# Refining a minibinder against a restriction-modification specificity subunit

The target is specificity subunit S of a type I restriction-modification system from Methanosarcina horonobensis, possibly just one domain of it.

Target sequence: MGEIPEGWGVKSISELADFVKGFSYKGSEKFTEPPSKVFVTLNNVYEGGGFKPEYAWIQSDRTKERHLVREGDLIILNTEQTKDRRLLGFPAIVYFPHNYRDETGVFSHHITKVTPFDDRYKNYLHFHLYFTQIETLSFYRIILAQSFGDWM

Starting binder sequence: SALEEIGDIGGDLLFSLDNFLNRADRAAASGEESEKIIKAYEELEKKYKKNLKKLEKLLKKVKDKKSKKEAEKFIEYVKKMYEQAKKRVEEHF

Folding the sequences together gives this model.
Amino acid sequence: MGEIPEGWGVKSISELADFVKGFSYKGSEKFTEPPSKVFVTLNNVYEGGGFKPEYAWIQSDRTKERHLVREGDLIILNTEQTKDRRLLGFPAIVYFPHNYRDETGVFSHHITKVTPFDDRYKNYLHFHLYFTQIETLSFYRIILAQSFGDWM
Amino acid sequence: SALEEIGDIGGDLLFSLDNFLNRADRAAASGEESEKIIKAYEELEKKYKKNLKKLEKLLKKVKDKKSKKEAEKFIEYVKKMYEQAKKRVEEHF
């Protein structure tokens, strides 16, 4: 689990969710076409956050259950060692191609899957991870109170 | 206070923008028809422009130098997020 940003409320994000790194794949396992599993990589996350539908595919007999990802999962692209942000990255909600929505995919080691301990935390986690770069703590607390009540 | 109003209005905009961006990204992945996303964007644009004017007006009422700078950074972030929504529409719809 990465470091918690300074000034983020009274709770650590490690108290709200499980953080799992993705699959360390071999180049020979990655493909540009189906029928392999959808492979969520760094190319699927916009700079600043959000999901980009530029898909790759993976075929491997080495994947484990922890490497699996589904439509709707919250993920973070681990930043490329940008100085002050290497432990937090850009979040996205995973969206699969239409024909694959009910299937599992695999996510790469550049991606961290965030699994909230409670489904009620998902929107808060997504919002917080999206806006971790806001330096105006006073406004951040007002936004959280407006959106999540006294939970924070 | 002017700062609290800036937070309320700006926060509401950020959540509207976040909701739109998630919908747009899902639609781009699934191939949803552009007409629905374009209509949602037009509603978002109207809300954004109206509330941005309110935010800029409120910003003038903030007297404390430090608080004003903080409010300016917050409003600038709202603007950046809107530009991401606009780009989504231009690129995918």

All structures and binding effects here come from computation, not from measurement.

## 1. G7A

What happens to predicted affinity when G7A is introduced into the starting binder? It falls sharply, and no reliable complex emerges. Gly7, in the binder's first helix, grazes the target's Phe139, Ile142, Ile143 and Gln146. Glycine lets a helix approach closely, so even an added methyl group may be too bulky here.

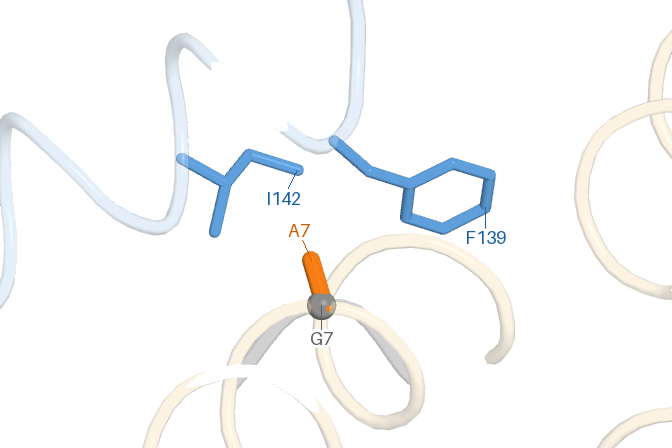
G7A overlaid on the earlier pose near target Phe139 and Ile142, with old side chains gray, new ones orange and target residues blue. Dashes in these pictures mark polar contacts in a single prediction; the text counts only contacts that most of the models share.

## 2. L14I, E70P and F74M

How do L14I, E70P and F74M alter the modelled interaction? It is greatly diminished, with no dependable pose. In the starting design, Leu14 rests on target Phe131, Glu70 hydrogen-bonds to target Ser138, and Phe74 lies against target Phe139 and Ile143. Proline cannot make that side-chain bond and may distort the binder's third helix, though the other swaps could contribute.

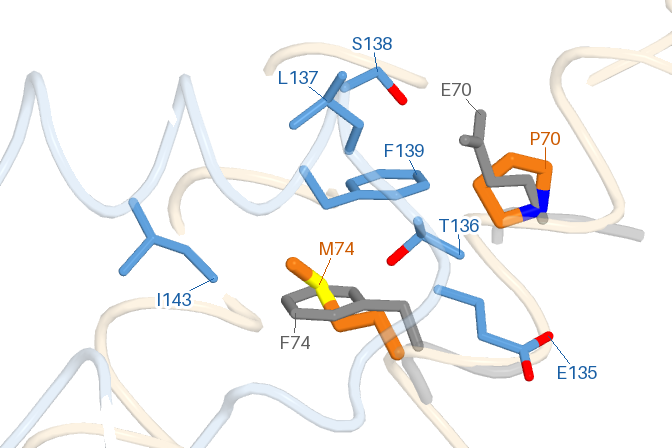
E70P and F74M overlaid on the earlier pose near target Ser138, Phe139 and Ile143.

## 3. F74Y, M81F and E91N

Are F74Y, M81F and E91N together neutral for predicted binding? Yes, roughly, and they are not kept. Binder Tyr74 retains the target's Phe139 and Ile143, while Phe81 meets target Tyr130 and Phe131 as methionine did. Asn91 loses only a faint touch on target Tyr46. Preserving the nonpolar contacts probably explains the tolerance.

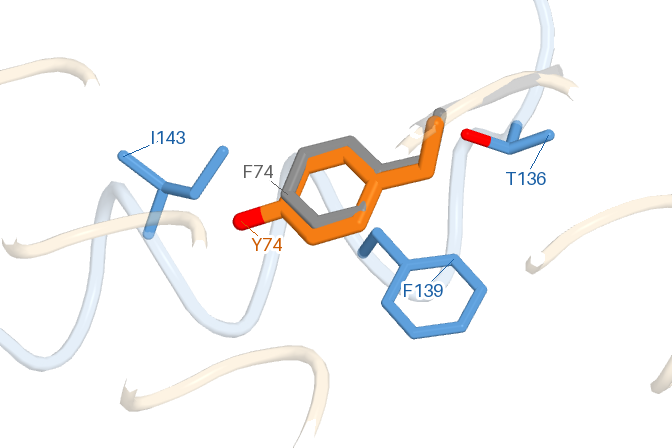
F74Y beside target Thr136, Phe139 and Ile143.

## 4. R88P

Does R88P render the binder less effective in the prediction? Yes, much less, and its placement becomes uncertain. Arg88, in the third helix, lies against target Tyr46 and hydrogen-bonds to the backbone of target Gly49. Proline offers neither the reach nor a hydrogen-bond donor, and it may also disrupt the helix.

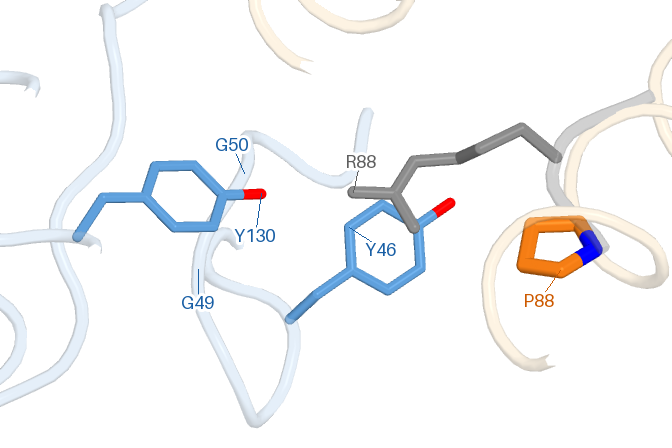
R88P overlaid on the earlier pose near target Tyr46 and Gly49.

## 5. D8E

What happens to predicted affinity with D8E? It rises greatly, and this variant becomes the current lead. Binder residue 8 keeps its backbone hydrogen bond to target Gln146, and the longer glutamate now also nestles against that residue. Binder Asn22 gains a backbone hydrogen bond to target Tyr95. These modest changes do not readily explain so large a gain.

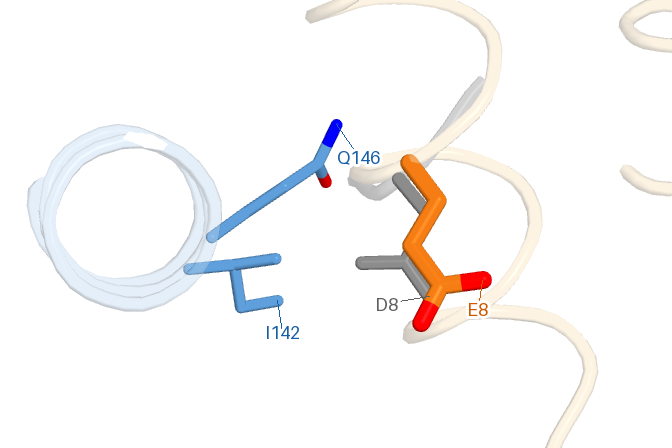
D8E beside target Ile142 and Gln146.

## 6. G7A and M81Y

How do G7A and M81Y alter the modelled interaction? It is severely diminished, with no credible placement. In the current lead, Gly7 skims the target around Phe139 and Ile142, and Met81 leans on target Phe131. G7A alone was enough to unsettle the starting design, so this says little about tyrosine at 81.

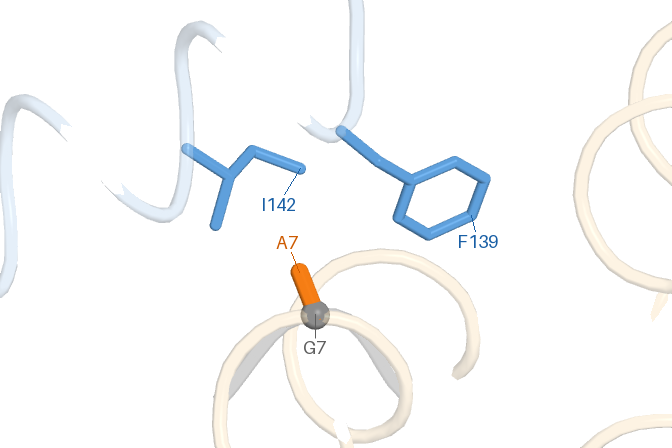
G7A overlaid on the earlier pose beside target Phe139 and Ile142.

## 7. G7A, E33D and M81Y

Is the combination of G7A, E33D and M81Y neutral for predicted binding? No, it is strongly detrimental, again leaving the pose unresolved. Glu33 sits in a binder loop with no lasting target contact. Shortening it offers no evident relief from the suspected crowding at position 7.

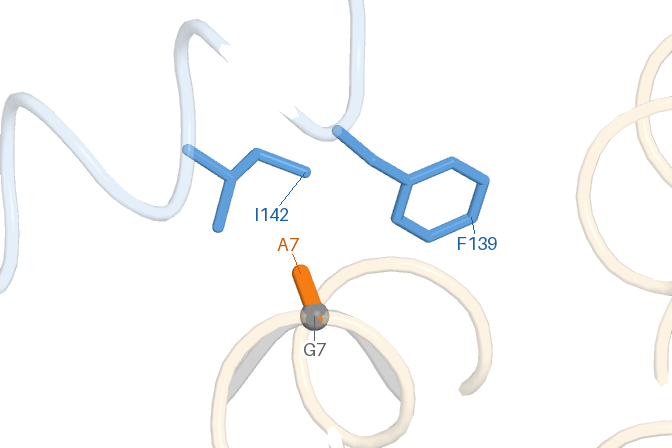
G7A in this variant, superimposed on the earlier pose near target Phe139 and Ile142.

## 8. D18F and Q84M

Do D18F and Q84M render the binder less effective in the prediction? No, far more effective, and both enter the current lead. Binder Asp18 hydrogen-bonded to target His126. Phenylalanine gives up that bond but settles among the target's His126, Phe127, Tyr130 and Phe131, an aromatic patch that plausibly prefers a ring to a charge. Binder Met84 also presses on target Gly48, which glutamine only brushed.

The gain comes despite losing Asn22's bond and the contact between binder Phe15 and target Ile143. Neither swap is tested alone, so the credit cannot be divided.

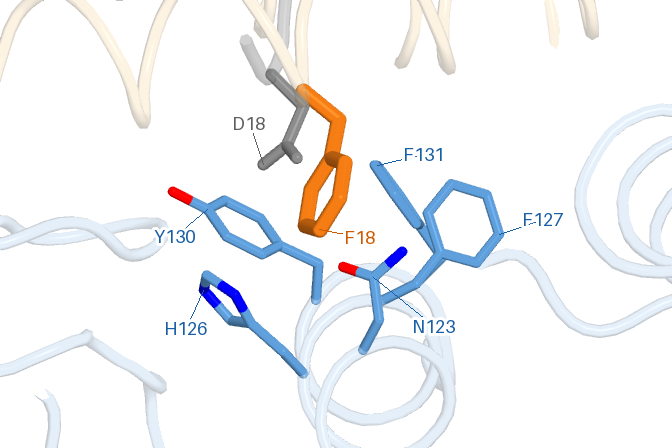
D18F among target His126, Phe127, Tyr130 and Phe131.

## 9. F18E, N22K and R88Q

What happens to predicted affinity with F18E, N22K and R88Q? It falls steeply, and no trustworthy complex forms. Glu18 returns a charge to the target's aromatic patch, Lys22 adds another where asparagine grazed target Tyr95, His126 and Tyr130, and Gln88 may be too short to reach target Gly49. Any of these could be responsible.

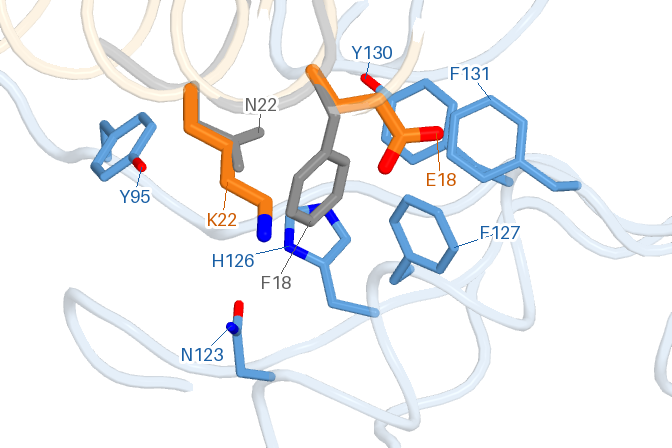
F18E and N22K overlaid on the earlier pose near target Tyr95, His126, Tyr130 and Phe131.

## 10. S30I, F74L and E91Y

How do S30I, F74L and E91Y alter the modelled interaction? They leave it about the same, so the current lead stands. Binder Leu74 holds target Phe139 but loses Ile143. Ile30 stays peripheral, near target His98 and Arg101, and Tyr91 finds no regular partner. New contacts from binder Leu21 to target Tyr130 and binder Lys73 to target Leu137 may offset the loss.

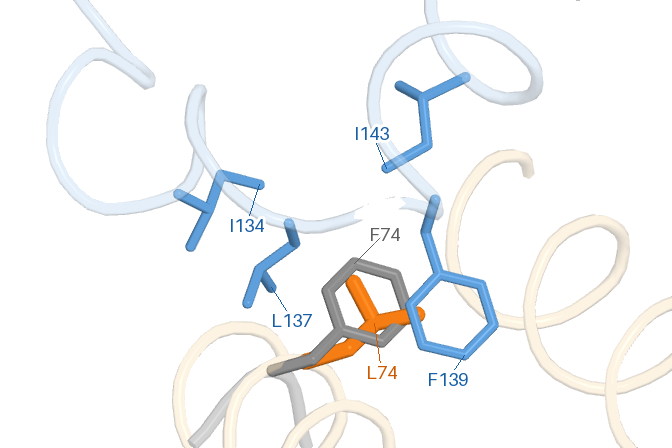
F74L beside target Ile134, Leu137, Phe139 and Ile143.

## 11. G11Y, D25V and A29M

Are G11Y, D25V and A29M together neutral for predicted binding? No, they are highly detrimental. Binder Tyr11 spreads across target Phe127, Ile143, Gln146 and Ser147 and hydrogen-bonds to Asp150, while binder Met29 adds target Pro53. However, Val25 retains only target Tyr95, losing Gly50, Phe51 and aspartate's hydrogen bond to the Phe51 backbone. Binder Phe74 and His92 also lose contacts. The lost bond, or a shift forced by the larger residues, may outweigh the added surface.

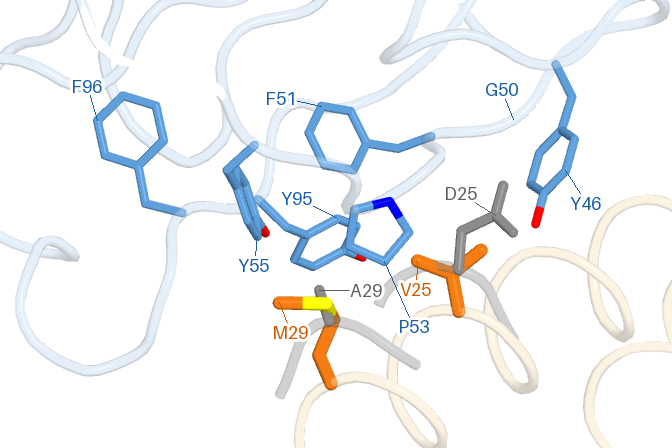
A29M and D25V near target Gly50, Phe51, Pro53 and Tyr95.

## 12. E8D and E91K

Do E8D and E91K render the binder less effective in the prediction? No, about equally effective, and neither is kept. Binder Asp8 hydrogen-bonds to target Gln146, and Lys91 forms a salt bridge with target Glu54. Exposed polar pairs often add little because water competes for them. Unless Lys91 is compensating, glutamate at 8 is dispensable in this background.

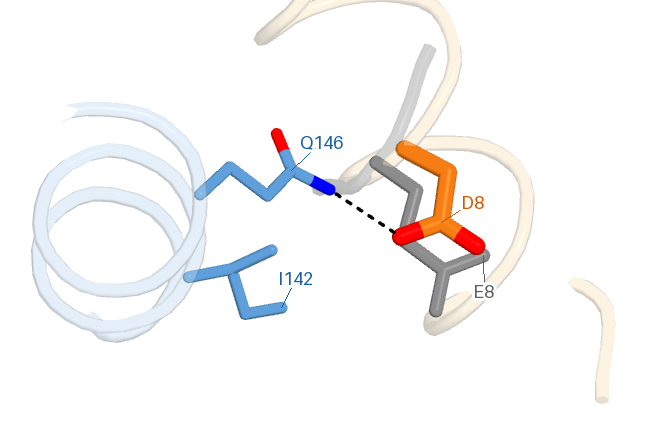
E8D beside target Ile142 and Gln146.

## 13. G7R, F18E and D25F

What happens to predicted affinity with G7R, F18E and D25F? It drops heavily, with no convincing pose. Arg7 brings bulk to the close approach at target Phe139 and Ile142, Glu18 removes the ring from the aromatic patch, and Phe25 cannot hydrogen-bond to the target's Phe51 backbone through its side chain. Their separate effects are unknown.

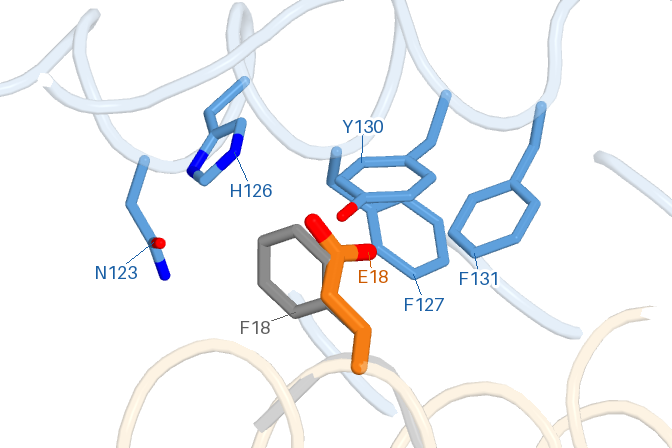
F18E overlaid on the earlier pose among target His126, Phe127, Tyr130 and Phe131.

## 14. F15H, V62I and M81Y

How do F15H, V62I and M81Y alter the modelled interaction? It is enhanced, and all three join the current lead. Binder His15 keeps phenylalanine's contact with target Phe127, gives up Phe148, and hydrogen-bonds to Ser147 and the Ile143 backbone. Binder Tyr81 retains target Tyr130 and Phe131 and adds a hydrogen bond to the Gly48 backbone. Loop residue 62 stays clear of the target, and binder Tyr77 loses its bond to the target's Tyr130 backbone.

Rings that also carry polar groups seem to suit these sites, though neither swap is isolated. The result also points to G7A as the problem in variants 6 and 7.

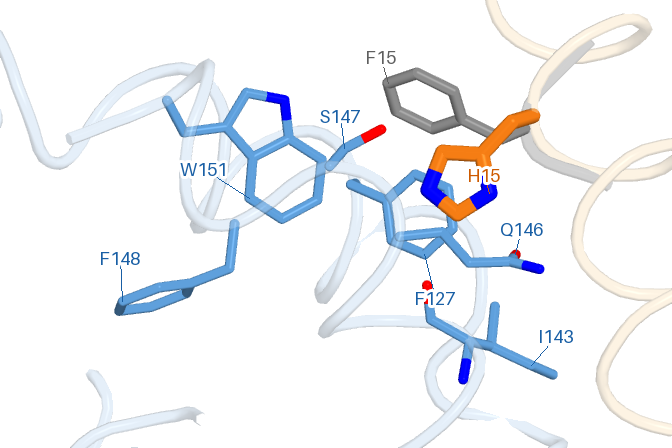
F15H beside target Phe127, Ile143, Ser147 and Phe148.

## 15. R88L

Is R88L neutral for predicted binding? No, it is very detrimental, and the binder cannot be placed reliably. Leucine suits a helix but cannot replace arginine's hydrogen bond to the target's Gly49 backbone. Together with R88P, this suggests that arginine's reach past target Tyr46 and its polar tip matter, beyond keeping the helix intact.

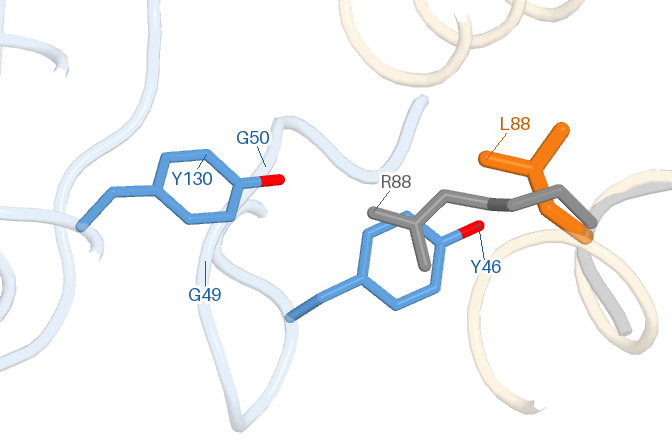
R88L overlaid on the earlier pose near target Tyr46 and Gly49.

## 16. D25M and A29W

Do D25M and A29W render the binder less effective in the prediction? Yes, far less, with no dependable complex. Methionine removes binder Asp25's bond to the target's Phe51 backbone, and tryptophan may crowd target Tyr95 where the small Ala29 fitted. Every variant replacing Asp25 fares badly, but each also carries other swaps.

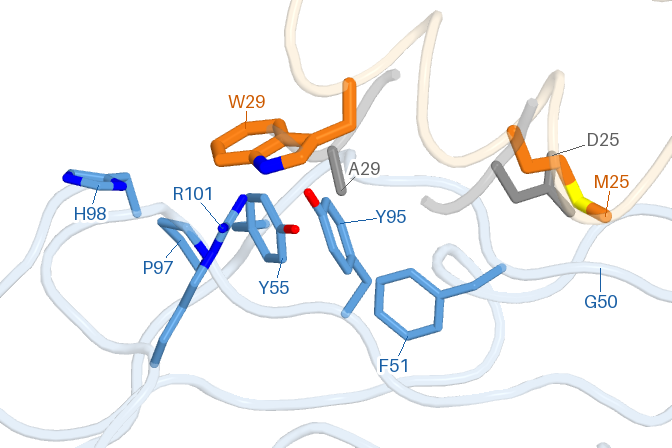
A29W and D25M near target Gly50, Phe51 and Tyr95.

## 17. E8K

What happens to predicted affinity with E8K? It holds about steady, and the current lead stays. Binder Lys8 makes the same backbone hydrogen bond to target Gln146 as glutamate. That bond needs no particular side chain, which may explain why reversing the charge matters so little.

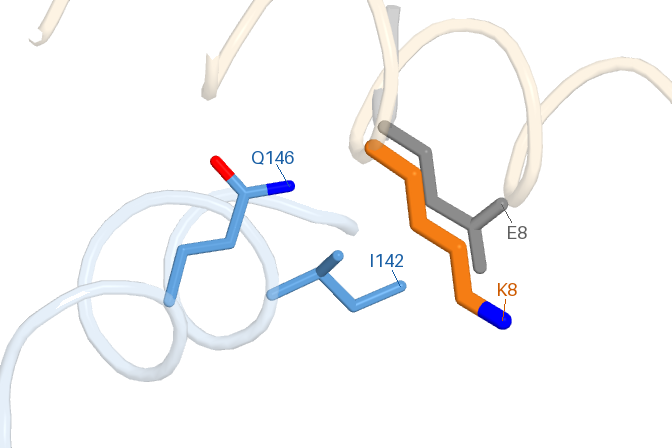
E8K beside target Ile142 and Gln146.

## What this target wants from a binder

The best design is variant 14, which carries D8E, F15H, D18F, V62I, M81Y and Q84M. Its interface is modelled with confidence, and it is predicted to bind far better than the start.

Final binder sequence: SALEEIGEIGGDLLHSLFNFLNRADRAAASGEESEKIIKAYEELEKKYKKNLKKLEKLLKKIKDKKSKKEAEKFIEYVKKYYEMAKKRVEEHF

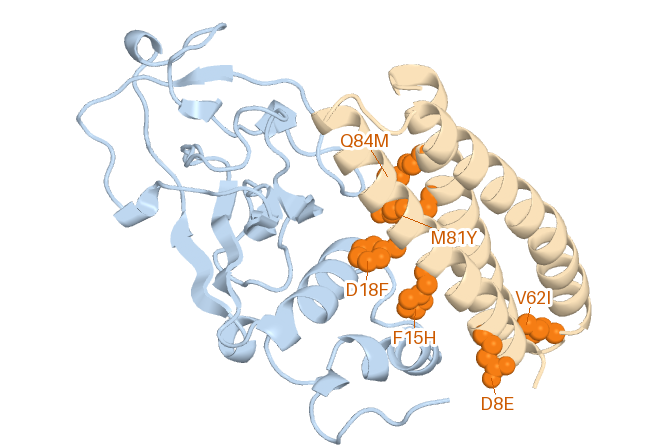
The final complex, with the target pale blue, the binder pale orange and side chains that differ from the start as orange spheres.

The predictions favor nonpolar cover for the target's Phe127, Tyr130 and Phe131, supplied by binder Leu14, Phe18, Leu21 and Tyr77. Alongside these, they favor rings able to hydrogen-bond at 15 and 81, with Met84 against target Gly48. Binder position 74 needs a sizeable, largely nonpolar side chain against target Phe139, and tyrosine and leucine appear tolerated as well as phenylalanine.

The target's loops seem to call for polar partners: binder Arg88 for the Gly49 backbone, Asp25 for the Phe51 backbone and Glu70 for Ser138. The evidence is firmest for Arg88. Positions 8 and 91 appear permissive in the improved designs.

The predictions argue against any side chain at Gly7 and against proline in the third helix. Less certainly, because those swaps come in groups, they disfavor a charge at 18, a nonpolar residue at 25 and extra bulk at 11 or 29.